The target was an Hpt domain-containing protein from Litoreibacter.

Target sequence: MSDIIKLKFVERVILDPDRLVELCVSLGDAGAEELISLTMEELSCGLGRVEEAYTAQNWSIMSAEARQLSNAADHIGMQTFVTVVADVVTCVEQQDFIALSATLERLRRIADKSLNAMWDMQDIPG

Starting minibinder sequence: QFLLELLANNPSLREAAEENQAELAAMSPEERERYKQRLRRRWERKYEYWARRFGGGDGRRRRRR

This is the structural model for those sequences.
């Protein structure tokens, strides 16, 4: 297996255009852009709450906050983000704290990439 | 639900949704389907452009321009 393929999987995020189309149909182009921005703001704040719960070792709050992140991210089509958040929830529920630590680091990287990708895509002429 | 909560707390978002629904109601089903296909193609092109420029790169940044 080549190192190039491995690096692509680590850095790649997947966005679902069907979710974005649904938003535009519901809200119009301007409304969808506003909703996407509000959702990205909520994701940033929610990640902070997940981190606080992790530091406090409050696993029930951590799981609840992560589930809210997943719901919000799904509405704007952040497929990879949703997948990684689901893994965080699984680690918390299984009390696999070694895996949780590693998966949370992956969530931080994927969240950064996903938010930047969504921001960049809004600037692309279409 | 998250979307309902955002609509409840953001009057401009509610107004945009109501205005857009009125426009869609004036469309035939065929016009509505064509509109959806245009939106889908637009977002797919943005995603393909982004993925080519940023999805596998480590130089960052930007590209050839």
């Amino acid at each position: 297996m080549s190192d190039i393929i491995k690096l692509k999987f680590v850095e790649r995020v997947i966005l679902d255009p069907d979710r974005l189309v649904e938003l535009c149909v519901s809200l119009g182009d301007a409304g969808a852009e506003e909703l996407i921005s509000l959702t990205m703001e909520e994701l940033s704040c929610g990640l902070g709450r997940v981190e606080e719960a992790y530091t406090a070792q409050n696993w029930s709050i951590m799981s609840a906050e992560a589930r809210q992140l997943s719901n919000a991210a799904d509405h704007i089509g952040m497929q990879t983000f949703v997948t990684v958040v689901a893994d965080v929830v699984t680690c918390v529920e299984q009390q696999d704290f070694i895996a949780l630590s590693a998966t949370l680091e992956r969530l931080r990287r994927i969240a950064d990439k996903s938010l930047n990708a969504m921001w960049d895509m809004q600037d692309i002429p279409g | 639900q998250f979307l309902l909560e955002l609509l409840a707390n953001n009057p401009s978002l509610r107004e945009a949704a109501e205005e857009n629904q009125a426009e869609l109601a004036a469309m035939s089903p065929e016009e509505r389907e064509r509109y959806k296909q245009r939106l889908r193609r637009r977002w797919e092109r943005k995603y393909e452009y982004w993925a080519r420029r940023f999805g596998g790169g480590d130089g960052r940044r930007r590209r050839r321009r």

All structures and binding effects described here were predicted by computation, and none was measured in a laboratory.

## Mutant 1: L13M+A17Q+D58S

L13M+A17Q+D58S left predicted binding essentially unchanged, so the starting design remained the baseline. In the binder's second helix, Gln17 gained a hydrogen bond to target Ser26 and rested against Leu27, while Met13 lost contact with target Gly31. These effects may have cancelled. Binder position 58 made no lasting contact either way.

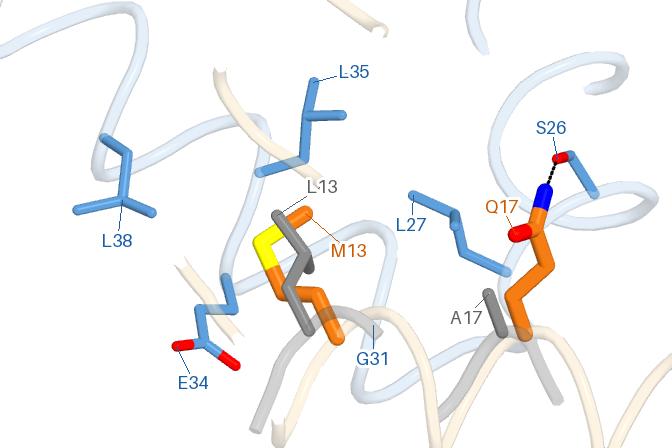
L13M+A17Q near target Ser26, Leu27, Glu34 and Leu35, with old side chains gray, new ones orange and target residues blue. The close-ups each come from a single predicted structure, whose polar contacts are dashed; a bond that most other predictions lack is treated as absent in the text.

## Mutant 2: L39Y+K46F

L39Y+K46F underperformed the baseline in silico. In the binder's third helix, Leu39 had lain against target Val21 and Cys24, and Lys46 had hydrogen-bonded to the backbone of target Ile124. The aromatic rings may have fitted poorly, but the mutant could not be placed reliably, leaving the cause uncertain.

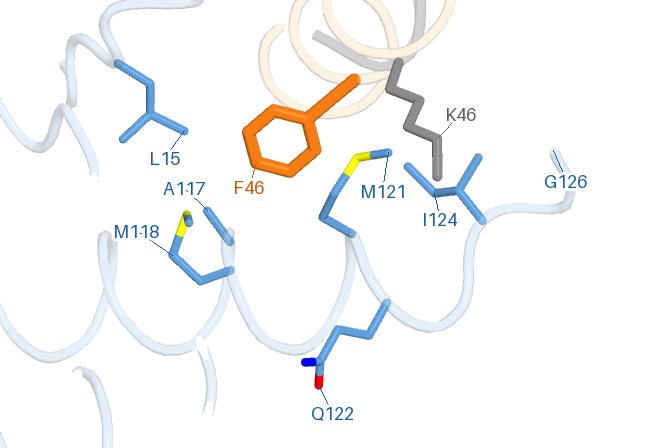
K46F near target Met121, Gln122 and Ile124.

## Mutant 3: W50M

With W50M, predicted binding held steady, and the baseline stayed. On the third helix, methionine kept tryptophan's contacts with target Ala117 and Met121, trading Val13 for Asp120 and Ile124. A flexible hydrophobic chain apparently served this patch about as well as a large ring.

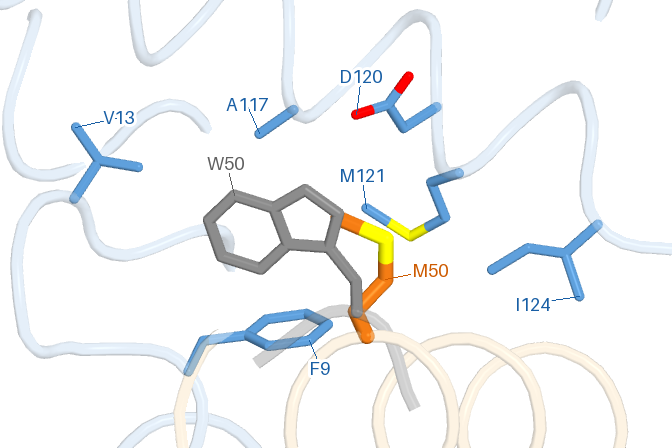
W50M among target Val13, Ala117, Asp120, Met121 and Ile124.

## Mutant 4: L6Y+F54Y

L6Y+F54Y was computed to be roughly neutral and was not kept. Tyr6, in the binder's first helix, added a hydrogen bond to target Thr39. Perhaps offsetting that, its neighbors Phe2 and Leu3 lost touch with target Glu42 and Leu35, respectively. Binder position 54 still only grazed target Asp120.

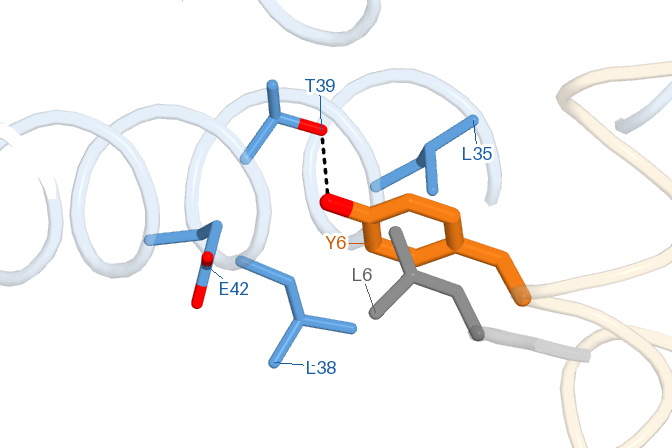
L6Y beside target Leu35, Leu38, Thr39 and Glu42.

## Mutant 5: F2Y+N10Y+A17Q

F2Y+N10Y+A17Q improved the modelled interface and became the baseline. The hydroxyl of binder Tyr2 hydrogen-bonded to target Thr39, while its ring stayed against Ala72 and His75. In the binder's adjoining loop, Tyr10 covered target Leu38, which asparagine had scarcely reached. Binder Gln17 again bonded to target Ser26. Any of these could have contributed, since none was tried alone.

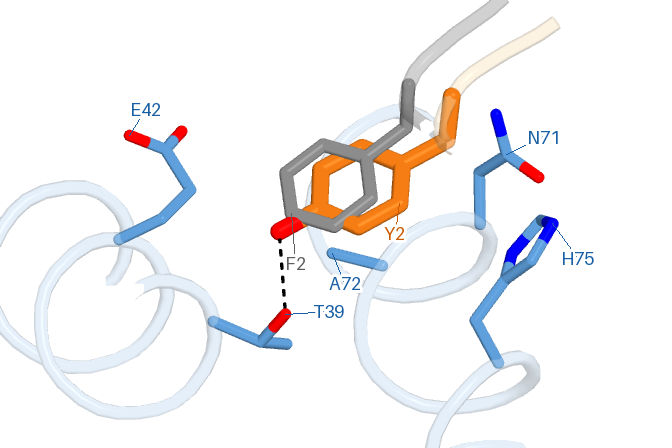
F2Y beside target Thr39, Ala72 and His75.

## Mutant 6: Y2M+G56L

After Y2M+G56L, predicted binding was weaker. Binder Met2 reached only target His75, giving up Ala72 and the hydrogen bond to Thr39. Losing the tyrosine was a plausible cause, although replacing the binder's loop glycine could have mattered even without a stable target contact.

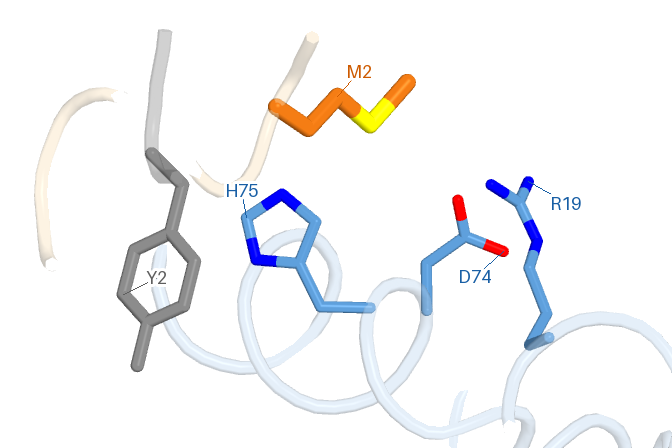
Y2M near target Arg19, Asp74 and His75, with the old binder overlaid on the new pose.

## Mutant 7: Q21E+L39V

Q21E+L39V made little difference to predicted binding and was set aside. Binder Gln21 had hydrogen-bonded to the target backbone at Val25 and Ser26, whereas glutamate, lacking an amide donor, disengaged. Binder Gln17 also lost its bond to Ser26, though binder Asn20 gained one to that residue's backbone. The smaller Val39 preserved leucine's contacts with target Val21 and Cys24.

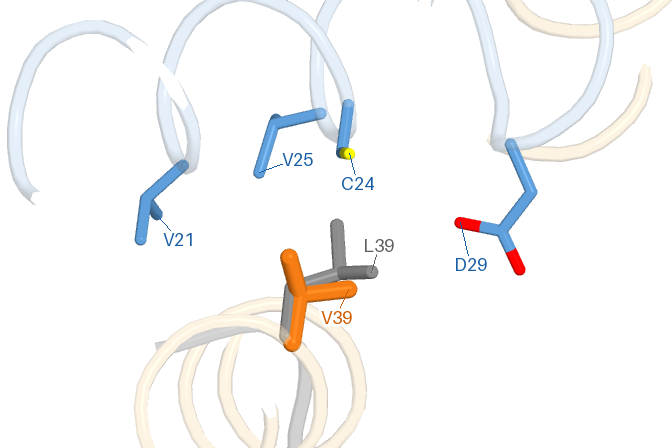
L39V beside target Val21 and Cys24.

## Mutant 8: N20L+L24F

With N20L+L24F, the modelled interface deteriorated. On the second helix, Leu20 lay along target Val25 to Leu27 but could not reproduce asparagine's backbone hydrogen bond, and binder Gln21 lost its bond to target Ser26. Binder Phe24 simply stayed against target Val25. The exposed target backbone may prefer polar partners, though the added bulk could also have hurt.

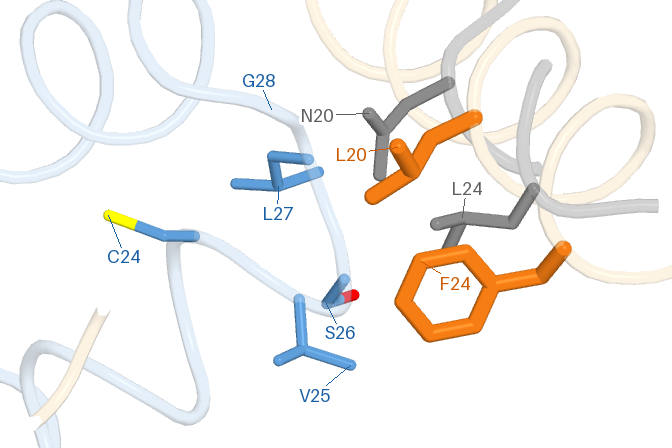
N20L+L24F along target Cys24 to Gly28.

## Mutant 9: L13H+Y35N+F54N

L13H+Y35N+F54N sharply reduced predicted binding. Binder Leu13 had sat against target Gly31, Glu34 and Leu35, binder Phe54 had met target Asp120, and binder Tyr35 had brushed target Cys24. Making these positions more polar may have disrupted the interface or the fold, but no trustworthy arrangement emerged to show which.

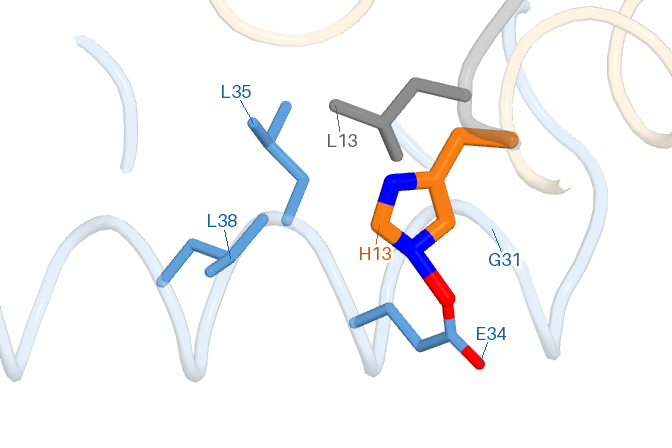
L13H near target Gly31, Glu34, Leu35 and Leu38.

## Mutant 10: L13Y+Y47S

L13Y+Y47S was computed to be unfavorable. Both replacements formed hydrogen bonds to the target backbone, Tyr13 at Glu34 and Leu35, and Ser47 at Leu15. However, serine surrendered the packing against target Leu15 and Met121, and binder Ser12 lost its bond to target Glu34. The new hydrogen bonds apparently did not repay those losses.

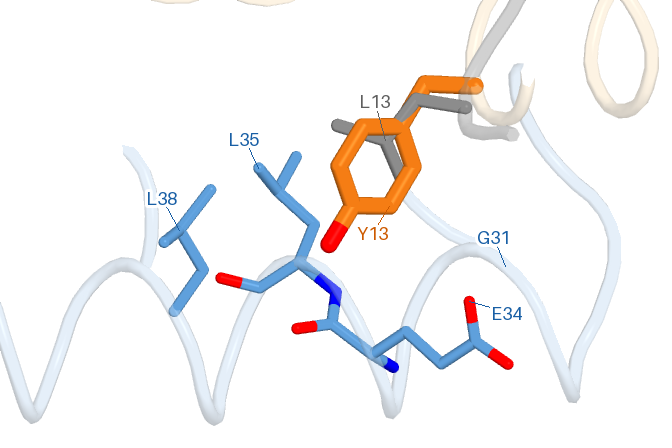
L13Y beside target Glu34, Leu35 and Leu38.

## Mutant 11: Q17N+Y49G

Q17N+Y49G gave weaker predicted binding. The binder's shorter Asn17 no longer hydrogen-bonded to target Ser26, and its Gly49 retained almost none of tyrosine's contact with target Ile124. Glycine also tends to destabilize helices, so either replacement could have been responsible.

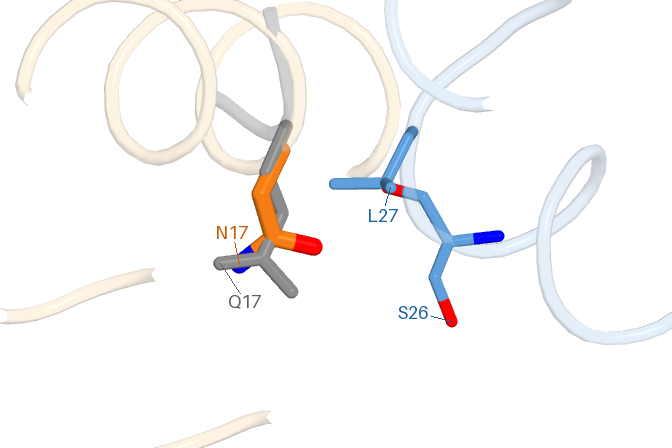
Q17N beside target Ser26 and Leu27.

## Mutant 12: N20Q

N20Q outperformed the baseline in silico and took its place. Binder Gln20 kept the hydrogen bond to the backbone of target Val25, added one at Cys24, and extended its packing to Val25 and Ser26. The extra methylene probably let it lie along the end of this target helix while keeping the amide that leucine had lacked.

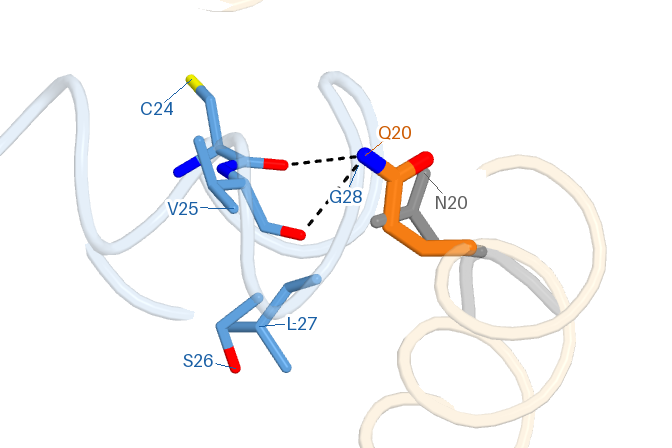
N20Q along target Cys24 to Gly28.

## Mutant 13: S12N+Q20N+R40M

Under S12N+Q20N+R40M, the modelled interface deteriorated greatly. Binder Asn12 still bonded to target Glu34, and binder Asn20 kept the backbone hydrogen bonds but lost packing against target Val25 and Ser26. On the third helix, uncharged Met40 forfeited the salt bridge to target Asp18. Undoing N20Q probably hurt, and losing the charge pair may have compounded it.

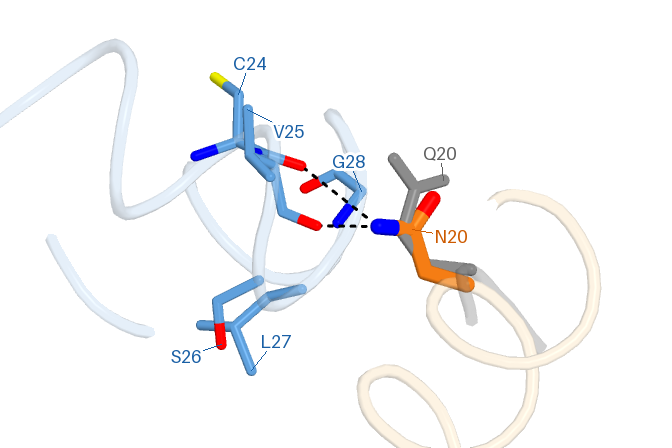
Q20N along target Cys24 to Gly28.

## Mutant 14: Y2L+Y47I

For Y2L+Y47I, predicted binding was about the same, and the baseline stood. Binder Leu2 lost contact with target His75 and the hydrogen bond to Thr39. Binder Ile47 kept target Leu15 and Met121 and also reached Pro17. A loss at one site may have masked a gain at the other.

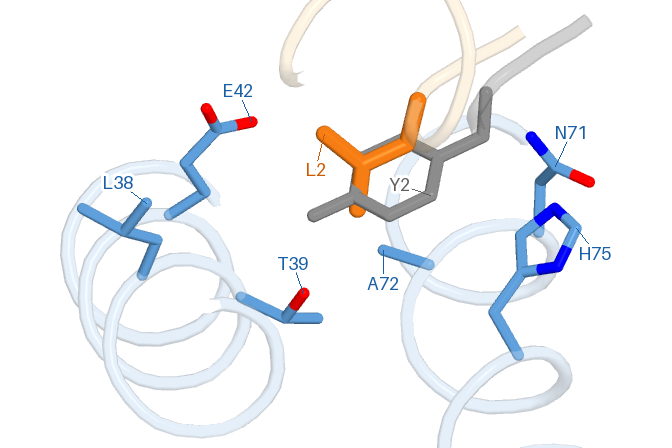
Y2L near target Thr39, Ala72 and His75.

## Mutant 15: L6F+R42Y

L6F+R42Y reduced predicted binding. Binder Phe6 picked up target Leu38, but Tyr42, on the third helix, lost arginine's salt bridge to target Asp29 while staying against Gly126. The missing charge seemed the likelier cause, though neither replacement was isolated.

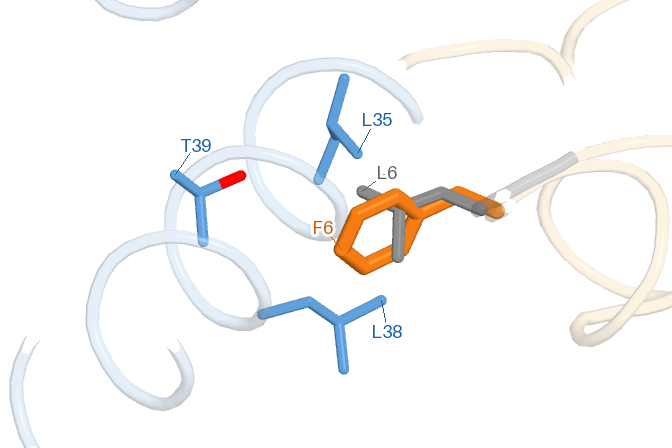
L6F beside target Leu35, Leu38 and Thr39.

## Mutant 16: R40H

R40H roughly matched the baseline in silico and was not adopted. Binder His40 exchanged the salt bridge with target Asp18 for a hydrogen bond and remained against Val21. This suggested that a polar partner for Asp18 could suffice without a full positive charge.

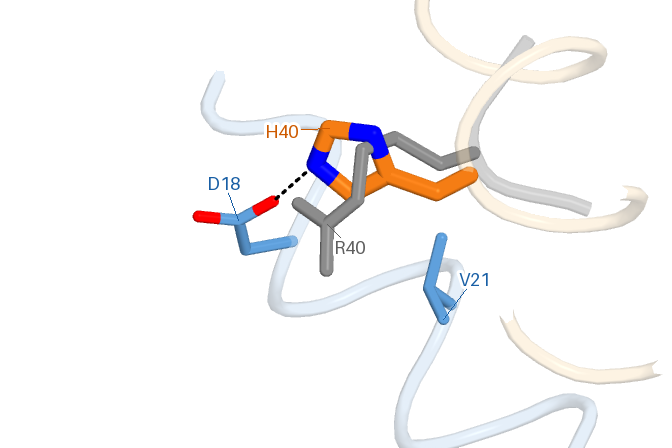
R40H beside target Asp18 and Val21.

## Mutant 17: W43R

W43R was computed to be unfavorable. From the binder's third helix, Trp43 had spanned target Leu20, Val21, Cys24 and Met121. Arginine retained only Val21, and contacts elsewhere loosened too. This hydrophobic patch presumably suited a broad ring better than a slender, charged chain.

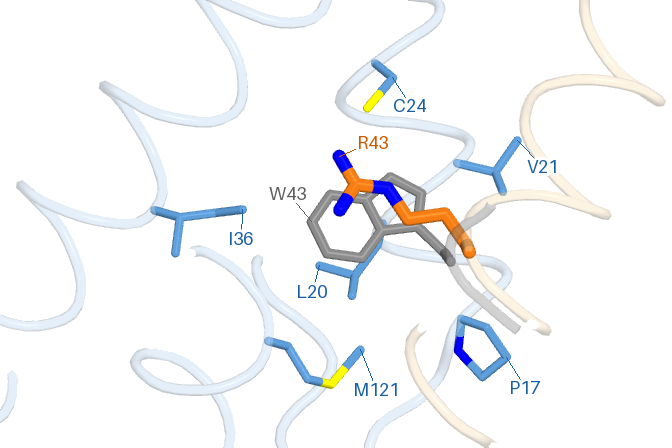
W43R among target Leu20, Val21, Cys24 and Met121.

## Mutant 18: Y47I+G59L

With Y47I+G59L, predicted binding was stronger, and both replacements were kept. Binder Ile47 again added target Pro17 to Leu15 and Met121, this time with binder Tyr2 intact. Its branched, nonpolar chain plausibly fitted that surface well. Binder Leu59 made no persistent target contact, but an indirect contribution could not be excluded.

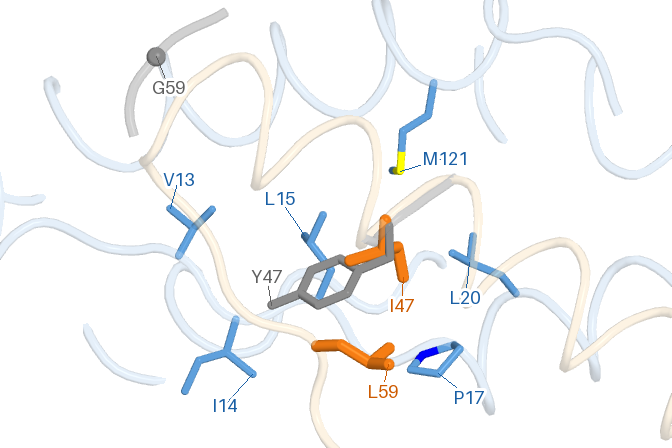
Y47I+G59L, with target Leu15, Pro17 and Met121.

## What this target wants from a binder

The best design was mutant 18, which carried F2Y+N10Y+A17Q+N20Q+Y47I+G59L and far outperformed the starting design in silico.

Final sequence: QYLLELLANYPSLREAQEEQQAELAAMSPEERERYKQRLRRRWERKIEYWARRFGGGDLRRRRRR

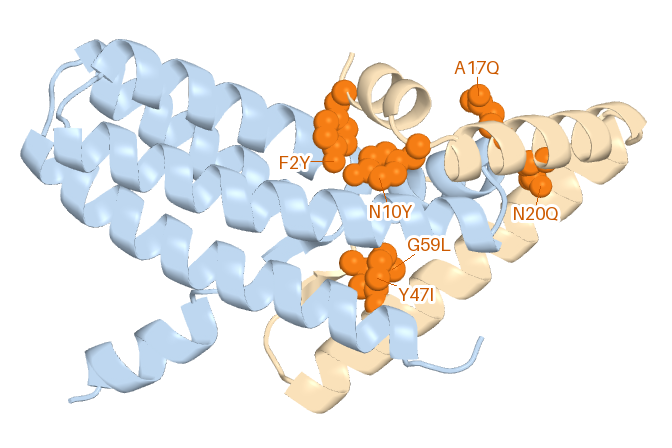
The final complex, with the target pale blue, the binder pale orange and side chains differing from the start as orange spheres.

The predictions favored hydrophobic side chains along the binder's third helix: tryptophan at 43 over target Leu20, Val21 and Cys24, isoleucine at 47 against target Leu15, Pro17 and Met121, and tryptophan or methionine at 50. Nearby, they favored partners for the target's acids, with binder Arg42 facing Asp29 and arginine or histidine at binder position 40 facing Asp18.

On the second helix, the clearest preference was glutamine at 20, bonding to the target backbone at Cys24 and Val25. The favored designs also placed binder Gln17 at target Ser26, binder Leu13 at target Leu35, and tyrosines at binder positions 2 and 10 against target Thr39 and Leu38.

The predictions argued against arginine at binder position 43. Less certainly, because the replacements came in combination, they disfavored removing the partners of the target's acids, making position 20 nonpolar, putting histidine or tyrosine at 13, and shrinking 47 to serine or 49 to glycine.